Designing a minibinder against a SWIM zinc finger family protein

The target is a SWIM zinc finger family protein from Eubacteriales.

Target sequence: MGLIEMASGNSVWRGMDYYENKKVVSWEQTGTDTYDGIVSGSGGNRYTVHIDKAHPRKSTCNCPFAEGRRVICKHMIALYFTAESKVAKDF

Starting binder sequence: MEEEVKRLVEEFRRKAREKGVSERKVNRVIQEMEEIYKEAREGGEKAFRRFRKLFELQMKKVLN

Predicted starting complex, target first:
Amino acid sequence: MGLIEMASGNSVWRGMDYYENKKVVSWEQTGTDTYDGIVSGSGGNRYTVHIDKAHPRKSTCNCPFAEGRRVICKHMIALYFTAESKVAKDF
Amino acid sequence: MEEEVKRLVEEFRRKAREKGVSERKVNRVIQEMEEIYKEAREGGEKAFRRFRKLFELQMKKVLN
Repeated sequence: MGLIEMASGNSVWRGMDYYENKKVVSWEQTGTDTYDGIVSGSGGNRYTVHIDKAHPRKSTCNCPFAEGRRVICKHMIALYFTAESKVAKDF
Repeated sequence: MEEEVKRLVEEFRRKAREKGVSERKVNRVIQEMEEIYKEAREGGEKAFRRFRKLFELQMKKVLN
């Protein structure tokens, strides 16, 4: 089960909005299935995001929703769409 | 838009019943989709097409 399938509908919806509004400030592929990125949030906050496509529960974000939890937040989805633009285009 | 959403909800409930999926899980997803729809309907045709694809994805996830 991939990142999009594990995320709530709201996380996917908000993540698409973040992708469309270019909220991913920077990103880098760090492995075959892993990416790190910085995502701009509300109020000027910036969040440090790690995603793992192969093991989505290993993904992390320091936003209030995801920190200390094994959930997929909108920032992770935004990073995923930005790093894999074909997925975003097909959505 | 409104009528298509009603059809998607009816289809989801019908298929979920056929597969024995928890009504509580189905209702939670429907509630979430209806909240998102309130925003999607303000974004025009493109936003609605993305909303429909999202709903179809959630249905597939729950029914499988």

All structures and binding outcomes here are computed predictions, so experiments might show something different.

Step 1. The starting design is the first incumbent, meaning the best so far. What does E32D/A40I/R50V, spanning its helices 2 and 3, do?

Result: Predicted affinity decreases sharply, and the edits are dropped. In the incumbent, binder E32 hydrogen-bonds to the backbone of target G9 and N10, binder A40 rests against target W13, and binder R50 lies on target M16 and forms a salt bridge with target E20. The variant cannot be placed reliably on the target. A shorter acid, added bulk or the lost charge could each be responsible.

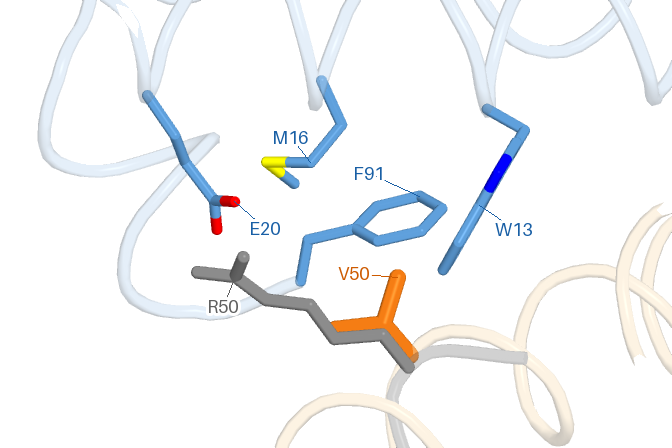
Binder edit R50V is shown near target W13, M16, E20 and F91, with the old side chain gray, the new one orange and target residues blue. Dashes in these pictures mark polar contacts in a single prediction; the text counts only contacts that most of the models share.

Step 2. How does the binder fare with F51W in helix 3?

Result: Predicted binding is essentially unchanged, so F51 stays. Both rings lie against target W13, which suggests that phenylalanine already supplies the aromatic surface that is useful here.

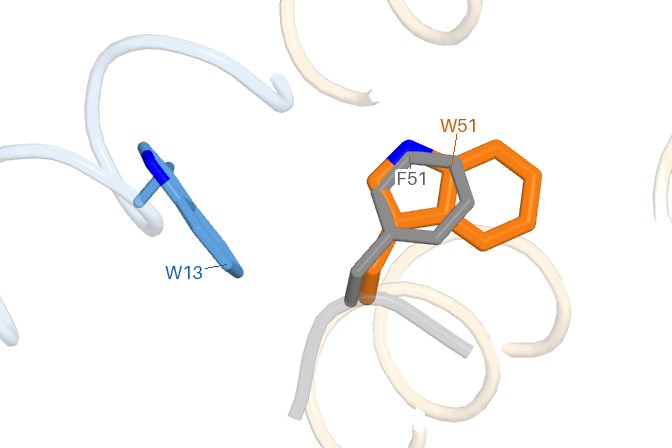
Binder edit F51W is shown beside target W13.

Step 3. What follows from E39D, which shortens an acidic side chain in helix 2?

Result: The variant is predicted to bind about as well as the incumbent, which is retained. Binder D39 keeps the hydrogen bond to target W13 but gives up the salt bridge to target R14, and binder L57 loses contact with target F91. The salt bridge therefore appears dispensable.

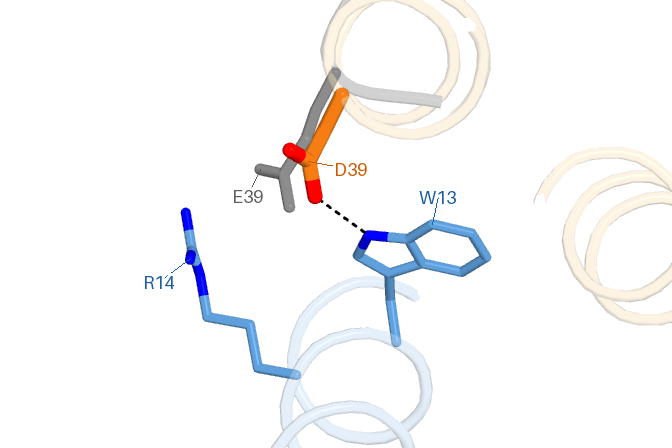
Binder edit E39D is shown with target W13 and R14.

Step 4. What is the effect of F51N/L54F/K61R, all in helix 3?

Result: This set is expected to reduce affinity greatly and is discarded. Beforehand, binder F51 touches target W13, binder L54 nestles among target G9, V12, W13 and F91, and binder K61 hydrogen-bonds to the backbone of target E5 and A7. No dependable bound arrangement emerges afterward. Asparagine offers less nonpolar surface and phenylalanine may crowd the leucine's site, but no edit is isolated.

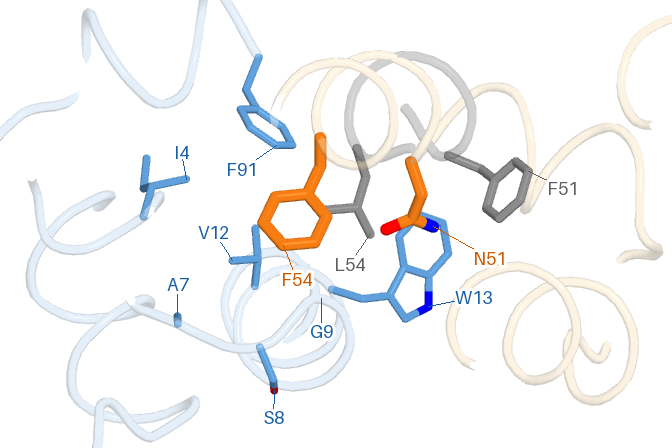
Binder edits L54F/F51N are overlaid on the earlier design's pose, with target I4, A7, S8, G9, V12, W13 and F91.

Step 5. How does I36L/E39T/K53E, across helices 2 and 3, compare with the incumbent?

Result: It is far inferior by the score and is set aside. In the incumbent, binder I36 and E39 both engage target W13, while binder K53 lies against target F91 and hydrogen-bonds to the backbone of target D90. The variant's contacts are too uncertain to describe. One possible cost is that glutamate cannot donate that bond and brings negative charge near an aspartate.

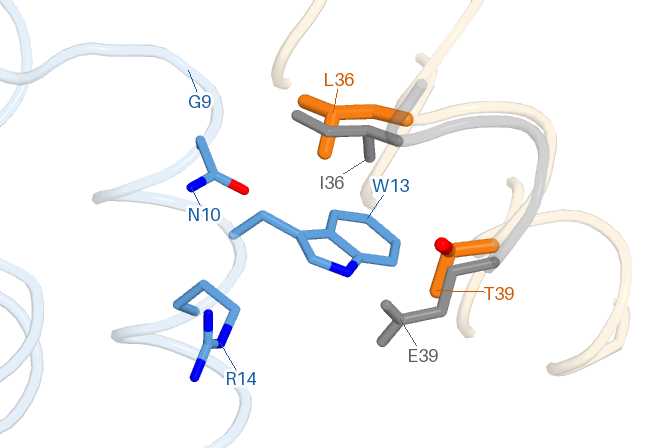
Binder edits I36L/E39T are shown with target G9, N10, W13 and R14.

Step 6. What happens with E32V alone, in helix 2?

Result: Predicted affinity decreases, so E32 remains. Valine makes no lasting contact with the target, whereas glutamate accepts hydrogen bonds from the backbone of target G9 and N10. These residues begin a helix, where free backbone NH groups suit a carboxylate, which probably explains the loss. Elsewhere, binder R50 gains a bond to the backbone of target A88, and binder K61 stops resting against target E5.

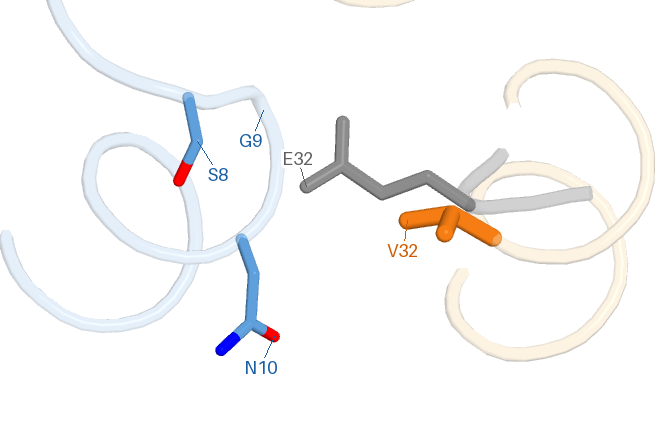
Binder edit E32V is shown with target S8, G9 and N10.

Step 7. What does the charge reversal K60D in helix 3 do?

Result: Predicted affinity stays about level, and the incumbent stands. Neither lysine nor aspartate holds a contact with the target, so charge at this position seems to matter little.

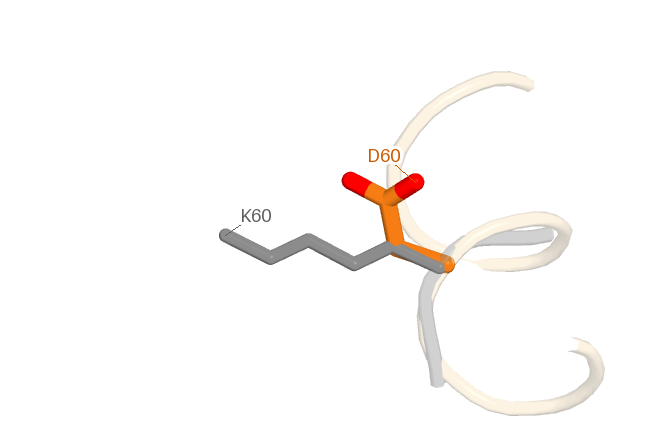
Binder edit K60D is shown, with no target residue near enough to draw.

Step 8. How does the binder respond to E32R/E39R/K61R, which places arginines in helices 2 and 3?

Result: It is predicted to bind much worse, and none of the edits is kept. The original residues all hydrogen-bond to the target, but the variant has no trustworthy placement. Plausibly, binder R32 cannot accept bonds from the target backbone as glutamate does, and binder R39 repels target R14, though the effects cannot be separated.

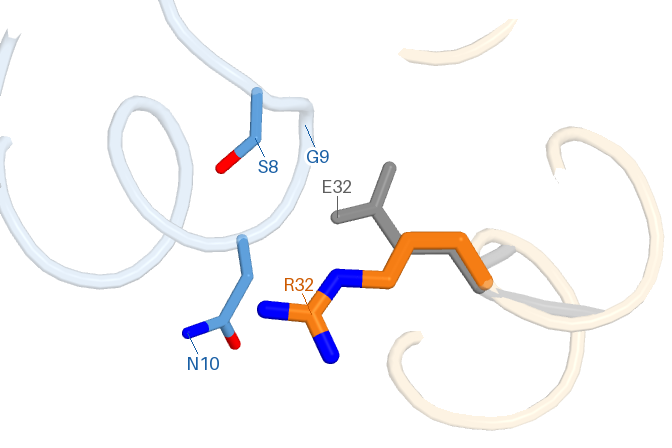
Binder edit E32R is overlaid on the earlier design's pose, with target S8, G9 and N10.

Step 9. What comes of E39D/R52K/E56R, with one edit in helix 2 and two in helix 3?

Result: Predicted binding is improved, and this variant becomes the incumbent. Binder D39 again keeps the bond to target W13 without the salt bridge to target R14, and binder I36 gains contact with target G9. Binder positions 52 and 56 have no stable target contact before or after. Since E39D alone is neutral, those edits probably contribute, but the contacts do not show how.

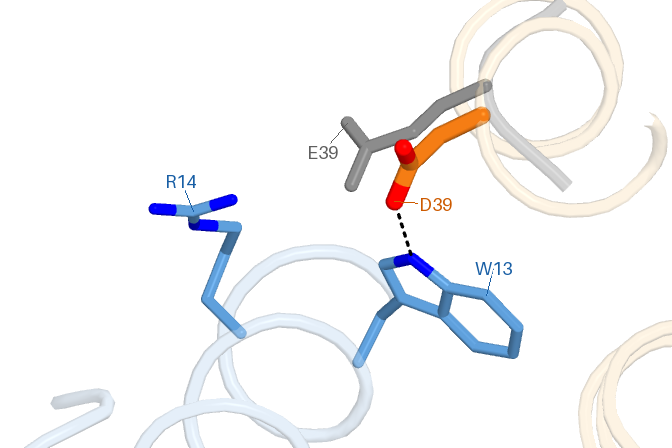
Binder edit E39D is drawn beside target W13 and R14.

Step 10. What does E32R/D39Y/K53I, in helices 2 and 3, do to this incumbent?

Result: A large decrease in predicted affinity leaves the incumbent in place. The edits remove the binder groups that hydrogen-bond to target W13 and to the backbone of target G9, N10 and D90. Losing these polar anchors together may be why the variant's position on the target is unresolved.

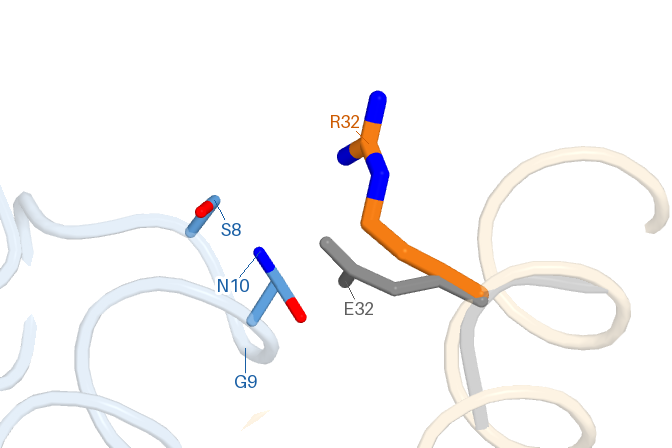
Binder edit E32R is superimposed on the earlier design's pose, near target S8, G9 and N10.

Step 11. What is the effect of L57I, a swap between isomers in helix 3?

Result: Predicted affinity increases, and I57 is carried forward. In the outgoing incumbent, binder L57 only grazes target I4 and E5, whereas isoleucine settles against both and against target F91. Binder R50 also gains contact with target F91 and bonds to the backbone of target A88 and F91, although binder K61 loses its packing against target E5. Branching nearer the backbone apparently fits this largely nonpolar patch better, without any added size.

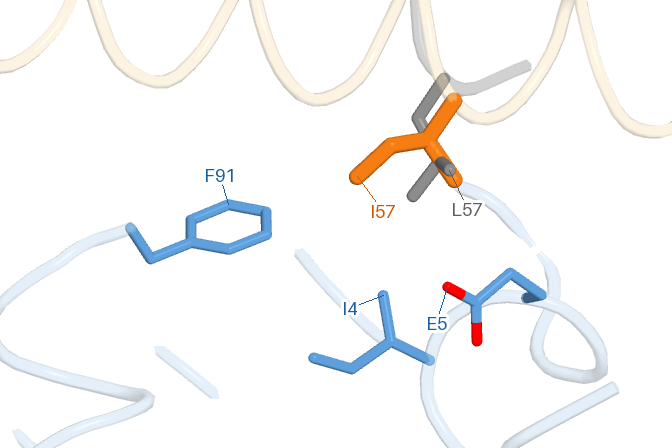
Binder edit L57I is shown with target I4, E5 and F91.

Step 12. How does A40G/A47R/R50Q, across helices 2 and 3, fare?

Result: Predicted binding is reduced, and the edits are not adopted. Binder G40 nearly loses touch with target W13, while binder R47 lies against that ring, which alanine only brushed. Binder Q50 still meets target M16 and F91, but trades the salt bridge with target E20 for a hydrogen bond and loses the backbone bonds. Packing of binder E32 on target N10 and binder I57 on target E5 also lapses. New salt bridges, from binder D39 and K46 to target R14 and E20 respectively, seem not to compensate.

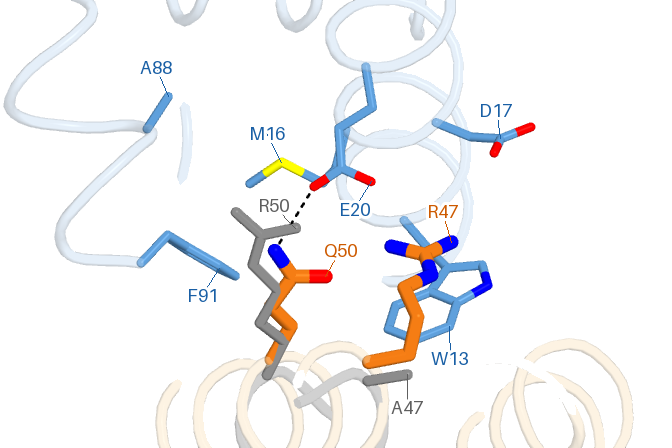
Binder edits R50Q/A47R are shown with target W13, M16, D17, E20, A88 and F91.

Step 13. What happens with A40T alone, in helix 2?

Result: The edit is expected to reduce affinity severely, so A40 stays. Threonine touches target W13 as alanine does, and binder R50 even gains contact with that ring, so the contacts do not explain the drop. Perhaps a branched, partly polar side chain sits poorly in a space suited to a methyl group.

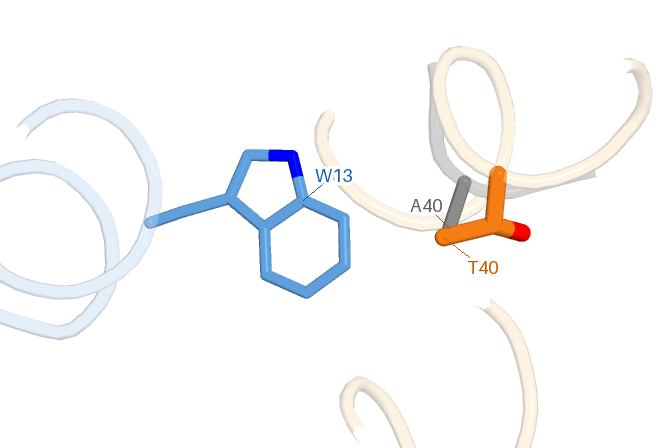
Binder edit A40T is shown beside target W13.

Step 14. What follows from A47W/K53I/L54M in helix 3?

Result: The variant is predicted to bind far worse and is discarded. Binder W47 spreads over target W13, M16 and E20, and binder K46 gains a salt bridge to target E20. However, binder M54 loses the leucine's contact with target W13, binder I53 keeps target F91 but lacks the bond to target D90, and binder R50 loses its bonds to the target backbone. The added surface seemingly cannot offset these losses, though the tryptophan may carry its own cost.

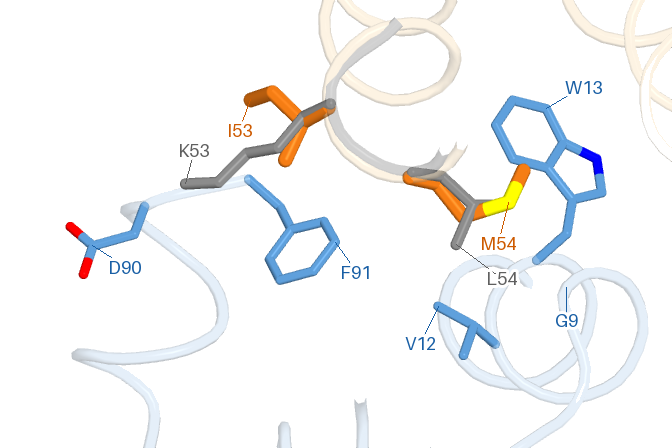
Binder edits L54M/K53I are shown with target G9, V12, W13, D90 and F91.

Step 15. How does K53F alone, in helix 3, compare with the incumbent?

Result: It is inferior by the score, and K53 is retained. Phenylalanine preserves the contact with target F91 but cannot hydrogen-bond to the backbone of target D90. Binder R50 also loses its bonds to target A88 and F91, and binder I57 parts from target E5. The lysine's amino group may help hold the target's C-terminal end in place, consistent with the poorer predictions for every variant that replaces it.

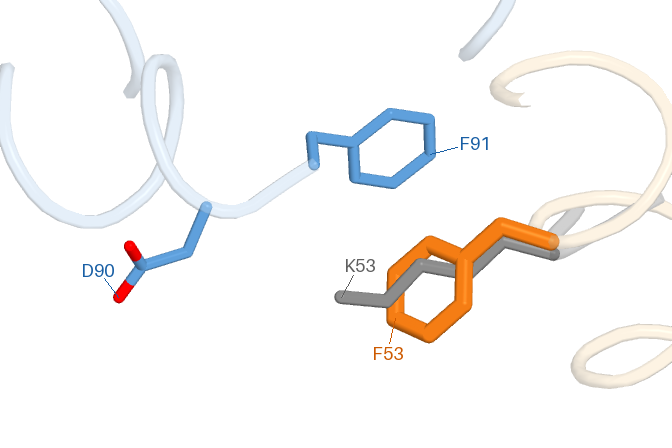
Binder edit K53F is shown with target D90 and F91.

Step 16. What does F51L/Q58R/K61I in helix 3 do?

Result: Predicted affinity decreases steeply, and the incumbent stands. Binder L51 still meets target W13. Binder R58 keeps the glutamine's bond to the backbone of target A7 but shifts from target G9 to S8. Binder I61 touches target E5 yet lacks the lysine's bonds to the backbone of target E5 and A7. Binder E32 also loses packing against target N10, and binder R50 its bond to target A88. The missing backbone bonds are a plausible cause, but no single edit can be blamed.

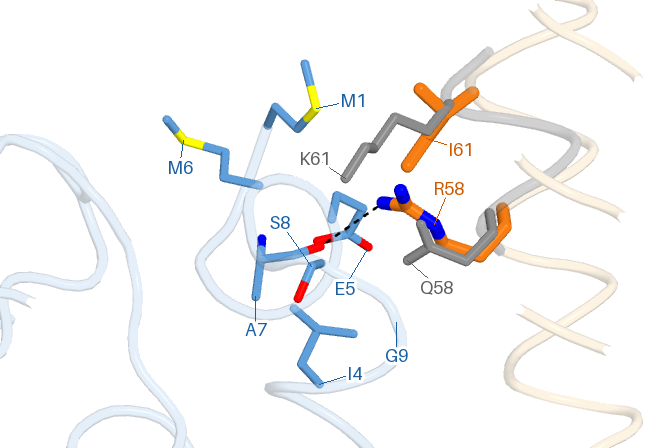
Binder edits Q58R/K61I are shown with target M1, I4, E5, M6, A7, S8 and G9.

The best design overall is the incumbent from step 11. It carries E39D/R52K/E56R/L57I, has a confidently modelled interface, and is predicted to bind far better than the start.

Final binder sequence: MEEEVKRLVEEFRRKAREKGVSERKVNRVIQEMEEIYKDAREGGEKAFRRFKKLFRIQMKKVLN

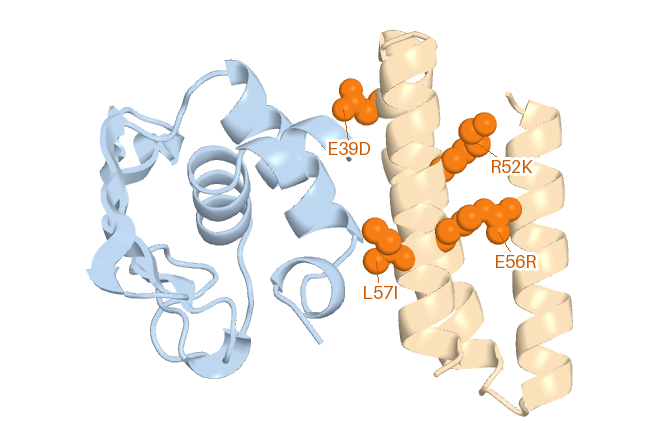
The whole final complex is shown with the target pale blue, the binder pale orange and the side chains that differ from the start as orange spheres.

The predictions favor a binder that surrounds target W13 with closely fitted nonpolar side chains, here binder I36, A40, F51 and L54. Alanine is preferred at binder position 40, while 51 accepts phenylalanine or tryptophan. Either acid at binder position 39 can hydrogen-bond to the same target ring. At binder position 57, isoleucine is favored over leucine for meeting target I4, E5 and F91.

Around this core, the predictions favor polar side chains that grip the target's backbone: binder E32 at target G9 and N10, binder K53 at target D90, and binder Q58 and K61 near target A7. Binder R50 bonds to target A88 and F91 and also pairs with target E20. Single edits support binder E32 and K53, whereas the case for R50, Q58 and K61, like that for I36 and L54, rests on contacts and combined edits. The changes to avoid are branched side chains at binder position 40, loss of the glutamate at 32, and nonpolar replacements for the backbone-bonding residues, even when they preserve contact with the target.